# A nanobody against a heavy-metal-associated domain

An asparagine sits on one of the target's helices, beside an exposed strand, where three residues of the starting nanobody form hydrogen bonds to it. The target is a heavy-metal-associated domain-containing protein from Actinomycetes. The structures and binding effects described here all come from computation, and none has been measured.

Target sequence: MNEVSYKVSGMSCAHCADAITRSLNALPGIDAVAVDIATGTVRVSGSGSAEDIRAAVAEAGYEVVHA

Starting nanobody: QVQLQESGGGLEQPGGSLRLSCATSGVISSEYDFGWYRQAPGKQRELVATFLSDGRRNYADFVEGRFTISRDNAKNTVYLQMNGLRPEDTAVYYCHAGYFDARRGILLSYWGQGTQVTVSS

Backbone model:
Amino acid sequence: MNEVSYKVSGMSCAHCADAITRSLNALPGIDAVAVDIATGTVRVSGSGSAEDIRAAVAEAGYEVVHA
Amino acid sequence: QVQLQESGGGLEQPGGSLRLSCATSGVISSEYDFGWYRQAPGKQRELVATFLSDGRRNYADFVEGRFTISRDNAKNTVYLQMNGLRPEDTAVYYCHAGYFDARRGILLSYWGQGTQVTVSS
């Protein structure tokens, strides 16, 4: 199980972070989620694929961005 | 880094009792919210009980009266006392810890690996 960091656009408040976290926790295989609003990053641990994680963030109304 | 380890699951008969434990390691403050969730095969994970950082406890409707969540801060352990067990309580039970610091903009969510509860039909 690896920790992977994602940069997420549009995440500027606690409600945003909570929505993203709830959407990610609905995926199978998520062990941990850590959100840092100031940097716009979401760290995810577990067996979730990047494709599923991007889809979950999009379903919450935000976008994983590529640097 | 928070780690959660559930224990106390097993096989029980209808009407029986089990006590689940969730040992917490790492630095866990009194500001964390704890919860128990369960997942039966082919079903979505569902909330069973919460123990909020302000001391409030909440239970899912299906649990009311049969299960009790508690916390022992000296032992860094959260419990779920399960009485009146039914076959539909069969599931893997997961411990969850959540933390939110609005001033720092930090939200943390951790899951344990789960403990199996099986109630014979």
């Amino acid at each position: 199980m690896n920790e992977v960091s994602y940069k997420v656009s549009g995440m500027s408040c606690a409600h945003c972070a909570d929505a993203i976290t709830r959407s990610l926790n609905a995926l199978p295989g998520i062990d941990a989620v850590a959100v840092d609003i100031a940097t716009g990053t979401v760290r995810v641990s577990g067996s979730g694929s990047a494709e599923d994680i991007r889809a979950a963030v999009a379903e919450a109304g935000y976008e994983v961005v590529h640097a | 880094q928070v780690q959660l380890q559930e224990s106390g699951g097993g096989l029980e008969q209808p009407g029986g009792s089990l006590r689940l434990s969730c040992a917490t390691s790492g630095v866990i403050s009194s500001e964390y919210d704890f919860g128990w969730y369960r997942q039966a095969p082919g079903k979505q994970r569902e909330l069973v009980a919460t123990f909020l950082s302000d001391g409030r406890r909440n239970y899912a409707d299906f649990v009311e009266g049969r299960f009790t969540i508690s916390r022992d801060n000296a032992k860094n352990t959260v419990y779920l006392q399960m009485n009146g067990l039914r076959p539909e309580d069969t599931a893997v039970y997961y411990c969850h810890a959540g933390y939110f610091d609005a001033r720092r903009g930090i939200l943390l969510s951790y899951w344990g690996q789960g403990t199996q509860v099986t109630v014979s039909s």

Numbering runs sequentially along each chain, without an antibody scheme. The asparagine is target N25, and its partners are binder S109, in the CDR3 loop, and the framework residues R45 and W111. CDR3 runs alongside the target's strand, with backbone hydrogen bonds joining binder G105, L107, S109 and the adjoining W111 to target I37, V35, V33 and D31, respectively.

Each trial alters the best design so far, called the template. Substitutions are always in the binder, and in CDR3 unless stated otherwise.

## The helix face beside the strand

Would L107D be a gain or a loss for binding? A large predicted loss. Binder L107 rests against target A17, D18 and T21 while its backbone pairs with V35. With aspartate, the model finds no dependable way to dock the nanobody. A short, negative side chain probably covers this patch poorly and is repelled by target D18.

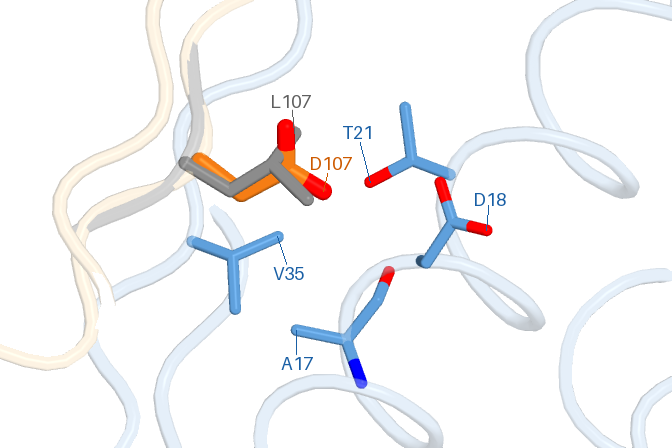
L107D laid onto the template's pose near target A17, D18, T21 and V35, with the old side chain gray, the new one orange and target residues blue. The close-ups each come from a single predicted structure, whose polar contacts are dashed; the discussion ignores those that don't recur across predictions.

Were the binder to carry L107K, how would it fare? Likely worse than the template. Lysine keeps leucine's contacts and adds a salt bridge to target D18, while binder F100 picks up contact with target I37. Its long carbon chain can imitate some of leucine's packing, but the salt bridge apparently does not repay the cost of placing a charge here.

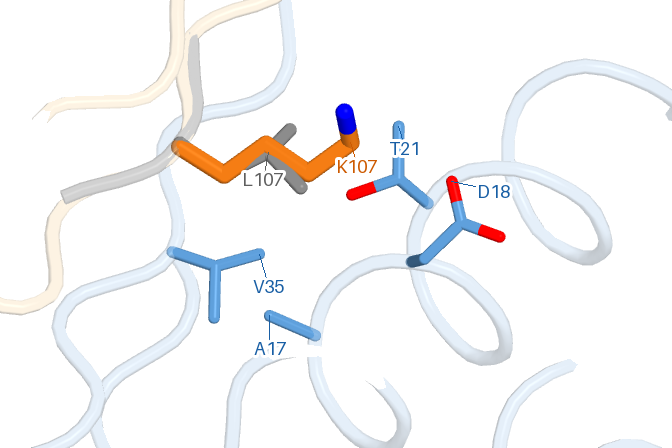
L107K beside target A17, D18, T21 and V35.

## Around the target's N25

Would swapping the template for a variant with H96G, F100Y, I106L and S109Y improve our hit? No, a large setback is predicted. In the template, H96 grazes target N25, F100 lies on A14, I106 lies on D36, and S109 bonds to N25 and V33. The variant has no reliable placement. Tyrosine may crowd the serine's site, but the four substitutions cannot be judged separately here.

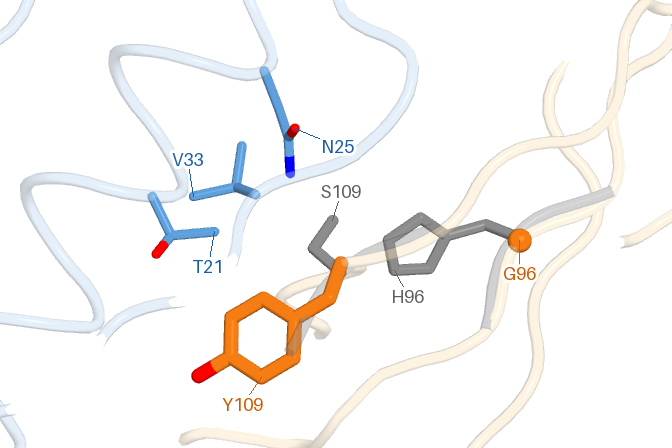
S109Y and H96G laid onto the template's pose near target T21, N25 and V33.

True or false: S109D would boost affinity. False; predicted affinity falls sharply. Serine's hydrogen bonds to target N25 and V33 give way to an uncertain docking. Aspartate can accept hydrogen bonds, but it is larger, charged and unable to donate one as a hydroxyl does, any of which could matter so close to the paired strands.

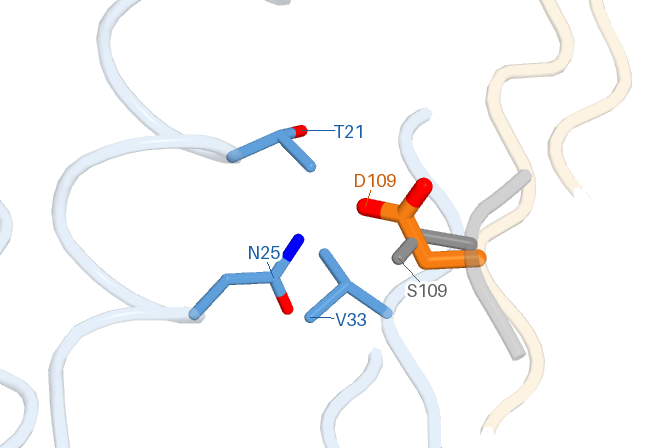
S109D laid onto the template's pose near target T21, N25 and V33.

## The helix's charged residues

Should G98E be avoided? No, it is predicted to boost binding. Glycine makes no lasting contact with the target, whereas glutamate reaches a salt bridge with target R22. It also comes near the like-charged D18, so the attraction seems to outweigh the repulsion. G98E is carried forward into the template.

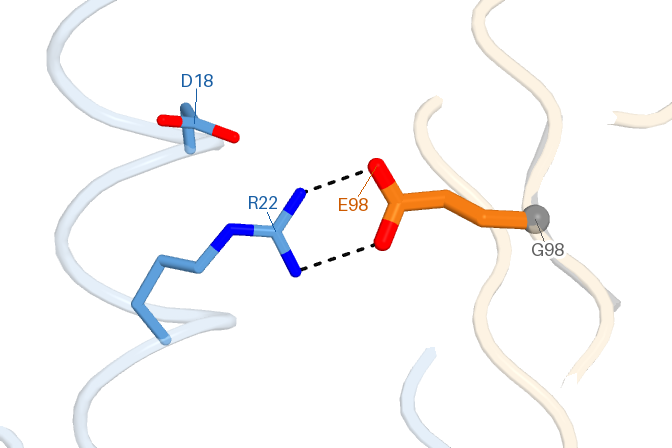
G98E with target D18 and R22.

## Along the paired strands

Would G105A, L107I, L108I and Y110I together be a gain or a loss? A heavy loss, by prediction. The original residues bond to target I37, cover the helix face, and lie against A34 and A32, respectively; the variant finds no settled position. Isoleucine generally suits strands, but it branches closer to the backbone than leucine and may fit differently. No single substitution can be blamed.

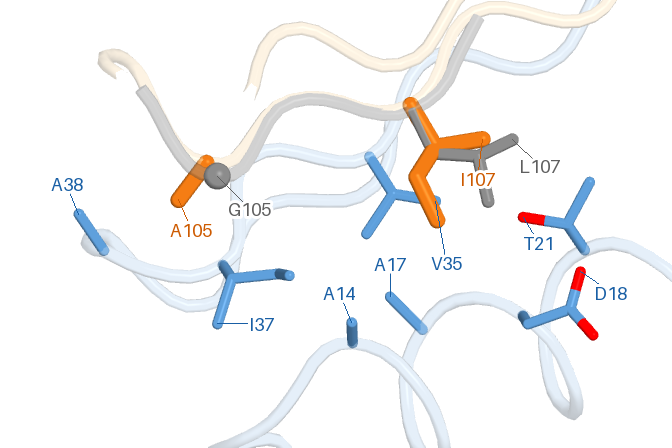
L107I and G105A near target A14, A17, D18, T21, V35, I37 and A38.

How would a binder carrying H96Y, I106L, L107F and Y110L fare? Likely far worse than the template. These substitutions put rings at the light contact with target N25 and on the helix face, and reshape the side chains over D36 and A32. No trustworthy complex emerges, suggesting that hydrophobic character alone does not preserve the fit.

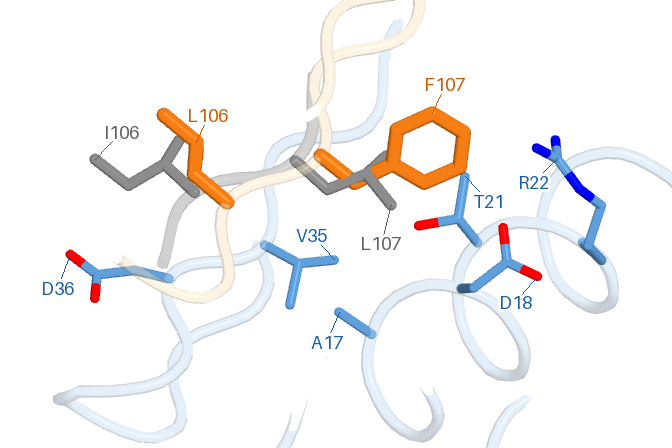
L107F and I106L laid onto the template's pose near target A17, D18, T21, R22, V35 and D36.

Would the combination of F100Y, L107Y, L108V and S109A improve our hit? No, it is a major predicted setback. Binder F100, now lying on target A14 and I37, gains a hydroxyl, while the residue on the helix face grows and the one over A34 shrinks. Alanine also lacks the hydroxyl that serine offers N25. Any of these could explain why the docking becomes doubtful.

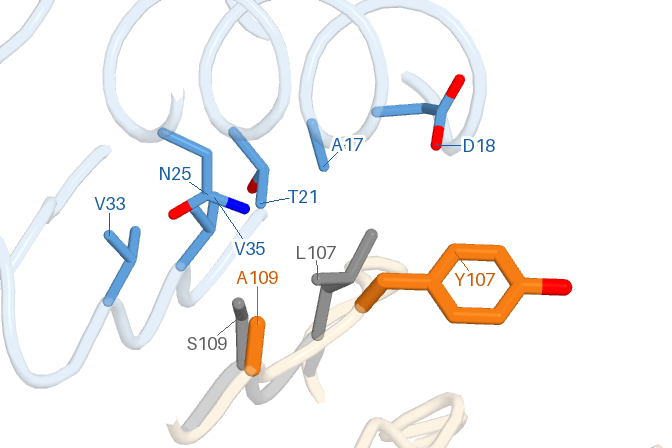
L107Y and S109A laid onto the template's pose near target A17, D18, T21, N25, V33 and V35.

True or false: S109Y alone would raise affinity. False; computed affinity drops steeply. Serine's bonds to target N25 and V33 are replaced by no dependable arrangement. Tyrosine keeps a hydroxyl but holds it at the far end of a ring, probably too distant and too bulky for this spot. This substitution could by itself account for the earlier loss that included it.

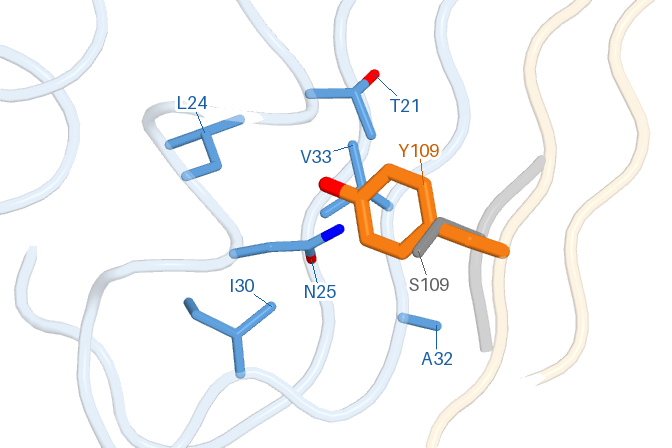
S109Y laid onto the template's pose near target T21, L24, N25, I30, A32 and V33.

Should S109I be avoided? Yes, predicted binding falls a long way. Isoleucine adds branched bulk and has no side-chain group to bond with target N25, and the model cannot place the binder with any assurance. With charged, aromatic and aliphatic replacements all losing, the site appears to favor something small and polar.

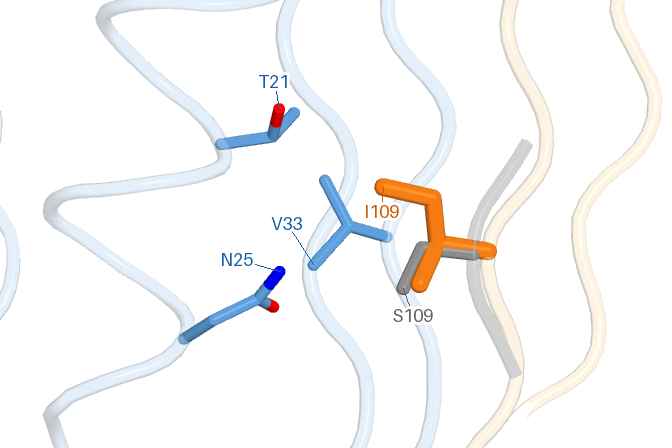
S109I near target T21, N25 and V33.

Would E98H, F100Y, S109W and Y110L add up to a gain or a loss? A large computed loss. The variant gives up the acid that pairs with target R22, alters the rings over A14, I37 and A32, and puts the largest side chain of all beside N25. Its position is unresolved. Tryptophan is a plausible culprit given the other results at 109, though it is not tested alone.

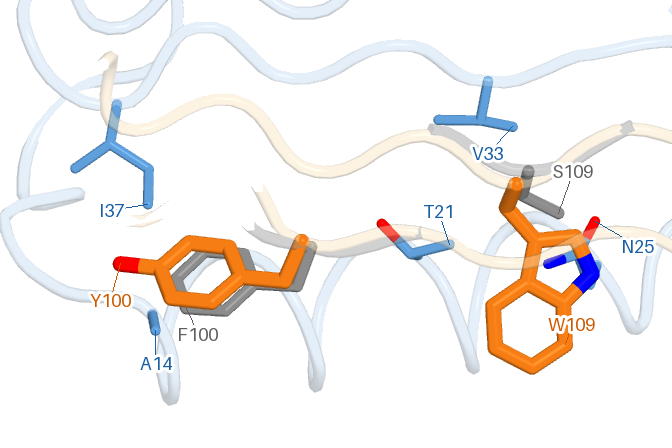
S109W and F100Y near target A14, T21, N25, V33 and I37.

Were the binder to carry I106V, L107I, S109A and Y110F, how would it compare? Likely far below the template. Each change is chemically modest: less bulk over target D36, a shifted branch on the helix face, and hydroxyls removed at N25 and over A32. Yet no convincing complex results, so even conservative substitutions can be costly together.

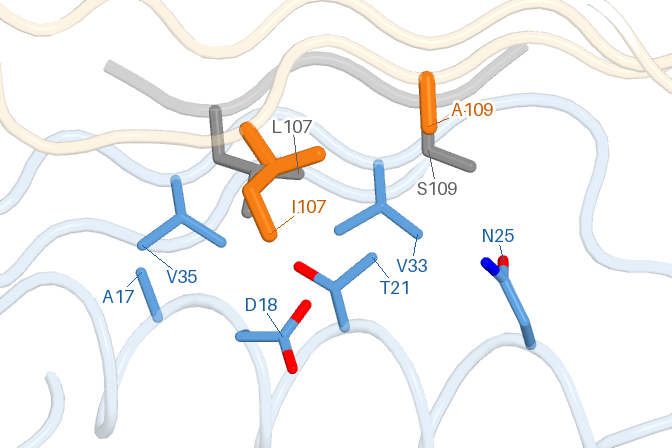
L107I and S109A laid onto the template's pose near target A17, D18, T21, N25, V33 and V35.

## CDR2 and the CDR3 contact surface

Would switching to the S53T variant, altered in CDR2, improve our hit? No, a setback is predicted. Threonine adds only a methyl group, and neither residue keeps steady contact with the target. The contacts do not explain this result.

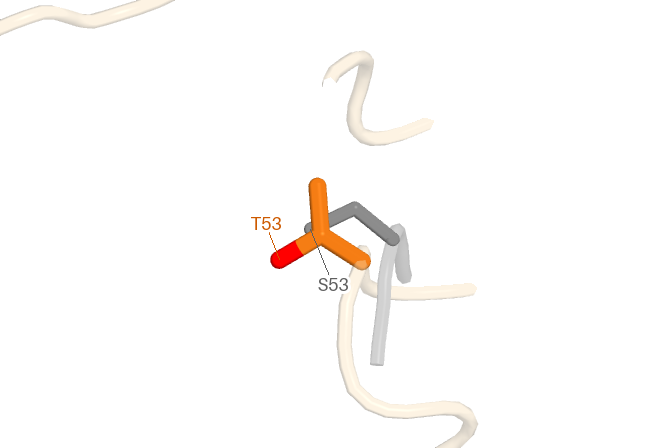
S53T, with no target residue close enough to be drawn.

True or false: L107F alone would strengthen binding. False; modelled affinity goes down sharply. Phenylalanine keeps the backbone bond to target V35 and the packing on A17 and D18, but trades T21 for A14 and the side of V35. Binder E98 also loses its close approach to target D18. Despite these new contacts and the relieved repulsion, the rigid ring apparently suits the patch less well than leucine.

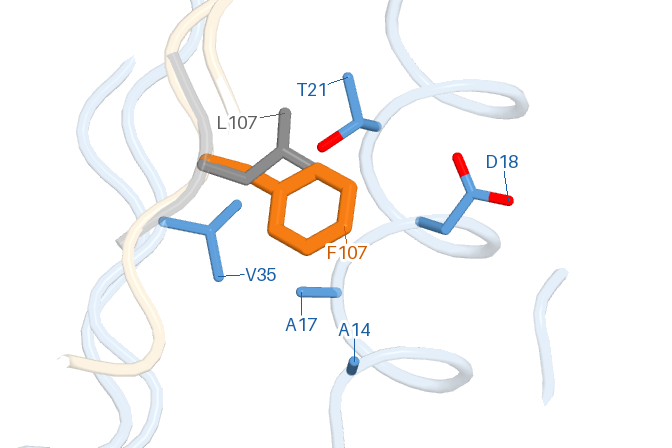
L107F with target A14, A17, D18, T21 and V35.

Should the set G105I, I106V, L107N and S109G be avoided? Yes, expected binding drops greatly. These positions meet target I37, D36, the helix face and N25 in the template, but the variant has no clear docking. Asparagine makes a packing position polar, and glycine removes a hydroxyl while loosening the strand. Their separate effects are unknown.

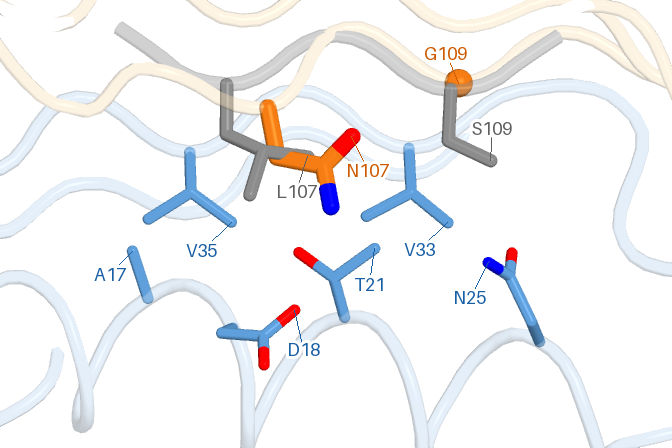
L107N and S109G near target A17, D18, T21, N25, V33 and V35.

Would E98V, G105P, L107N and L108I be a gain or a loss? A severe predicted loss, with no reliable placement. Valine cannot form glutamate's salt bridge to target R22, and the side chains on the helix face and A34 both change. Proline lacks a backbone NH and restricts the chain, which could disturb the pairing with target I37, though this trial cannot single it out.

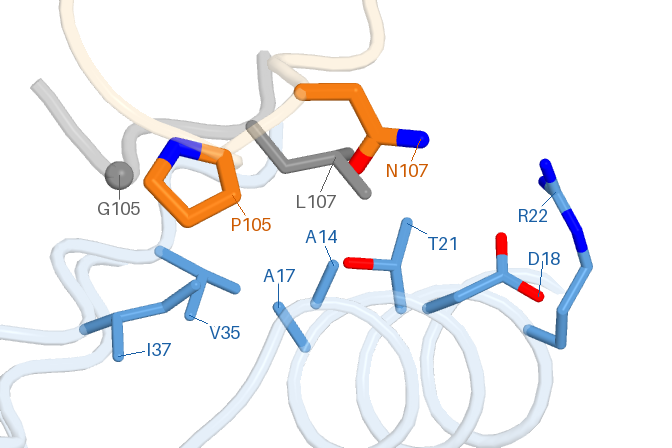
L107N and G105P laid onto the template's pose near target A14, A17, D18, T21, R22, V35 and I37.

With E98A, I106L, S109F and Y110M, how would the binder fare? Likely much worse than the template. The acid facing target R22 and the hydroxyl facing N25 both go, and the residues over D36 and A32 change shape. The docking again becomes uncertain, consistent with, but not proof of, a poor tolerance for bulk at 109.

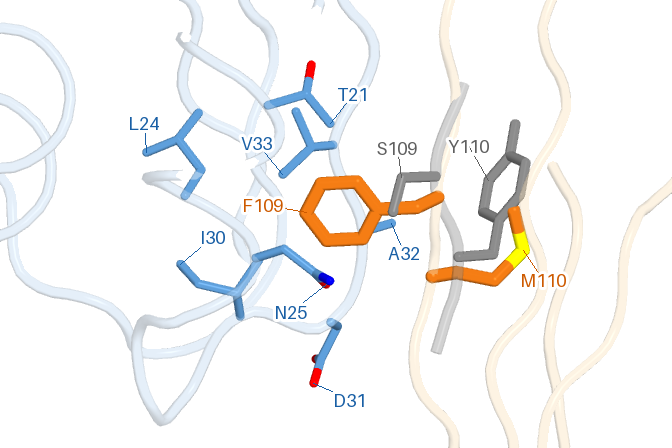
S109F and Y110M near target T21, L24, N25, I30, D31, A32 and V33.

## The outer loops and the strand's end

Would a variant with S29L in CDR1, plus Y99R, A102R and G105L, improve our hit? Yes, an improvement is predicted. Positions 29, 99 and 102 make no steady target contact before or after, and L105 keeps glycine's backbone bond to target I37. The arginines might complement the target's net negative charge, or leucine might stiffen the loop, but the contacts do not reveal the cause. All four substitutions join the template.

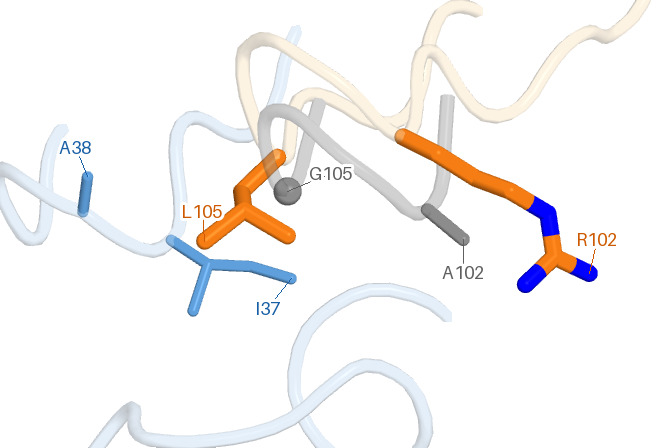
G105L and A102R near target I37 and A38.

True or false: S53T and R57T in CDR2, with R99F and L105G, would boost affinity. False; predicted affinity goes down. Positions 53, 57 and 99 have no lasting target contact in either design. The restored glycine still bonds to target I37, but binder F100 loses contact with I37 and binder I106 with D36. The loop may sit less snugly, although two positive charges also go and S53T has already lost on its own.

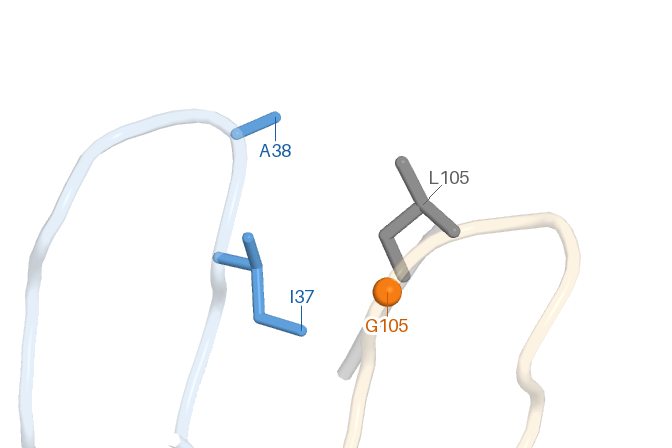
L105G near target I37 and A38.

## What this target wants

The best design carries S29L, G98E, Y99R, A102R and G105L, and is predicted to bind far better than the start, with a well-defined interface.

Final nanobody: QVQLQESGGGLEQPGGSLRLSCATSGVILSEYDFGWYRQAPGKQRELVATFLSDGRRNYADFVEGRFTISRDNAKNTVYLQMNGLRPEDTAVYYCHAERFDRRRLILLSYWGQGTQVTVSS

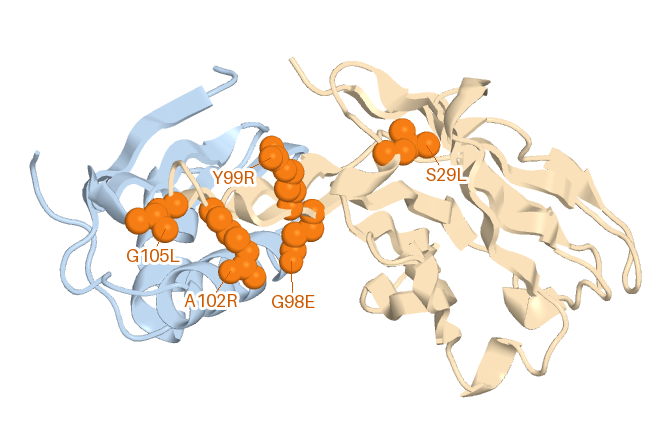
The whole final complex, with the target pale blue, the binder pale orange and side chains that differ from the start as orange spheres.

The predictions favor a binder that pairs its backbone with the target's strand, through positions 105, 107, 109 and 111. At 107 they favor leucine against target A17 and D18, over either charge or a phenylalanine ring. At 109 they favor a small serine bonding to target N25, alongside binder R45 and W111.

Glutamate is preferred to glycine at 98, although its salt bridge to target R22 is not among the final model's contacts and it remains near D18. Binder F100, I106, L108 and Y110 supply nonpolar surface against target I37, D36, A34 and A32; none is varied alone, so their exact needs remain open. Position 105 can accommodate leucine, whose benefit is shown only together with L29, R99 and R102.

The predictions argue against charge or extra bulk at 107 and 109, against threonine at 53, and against remodelling several of the strand's contact residues at once.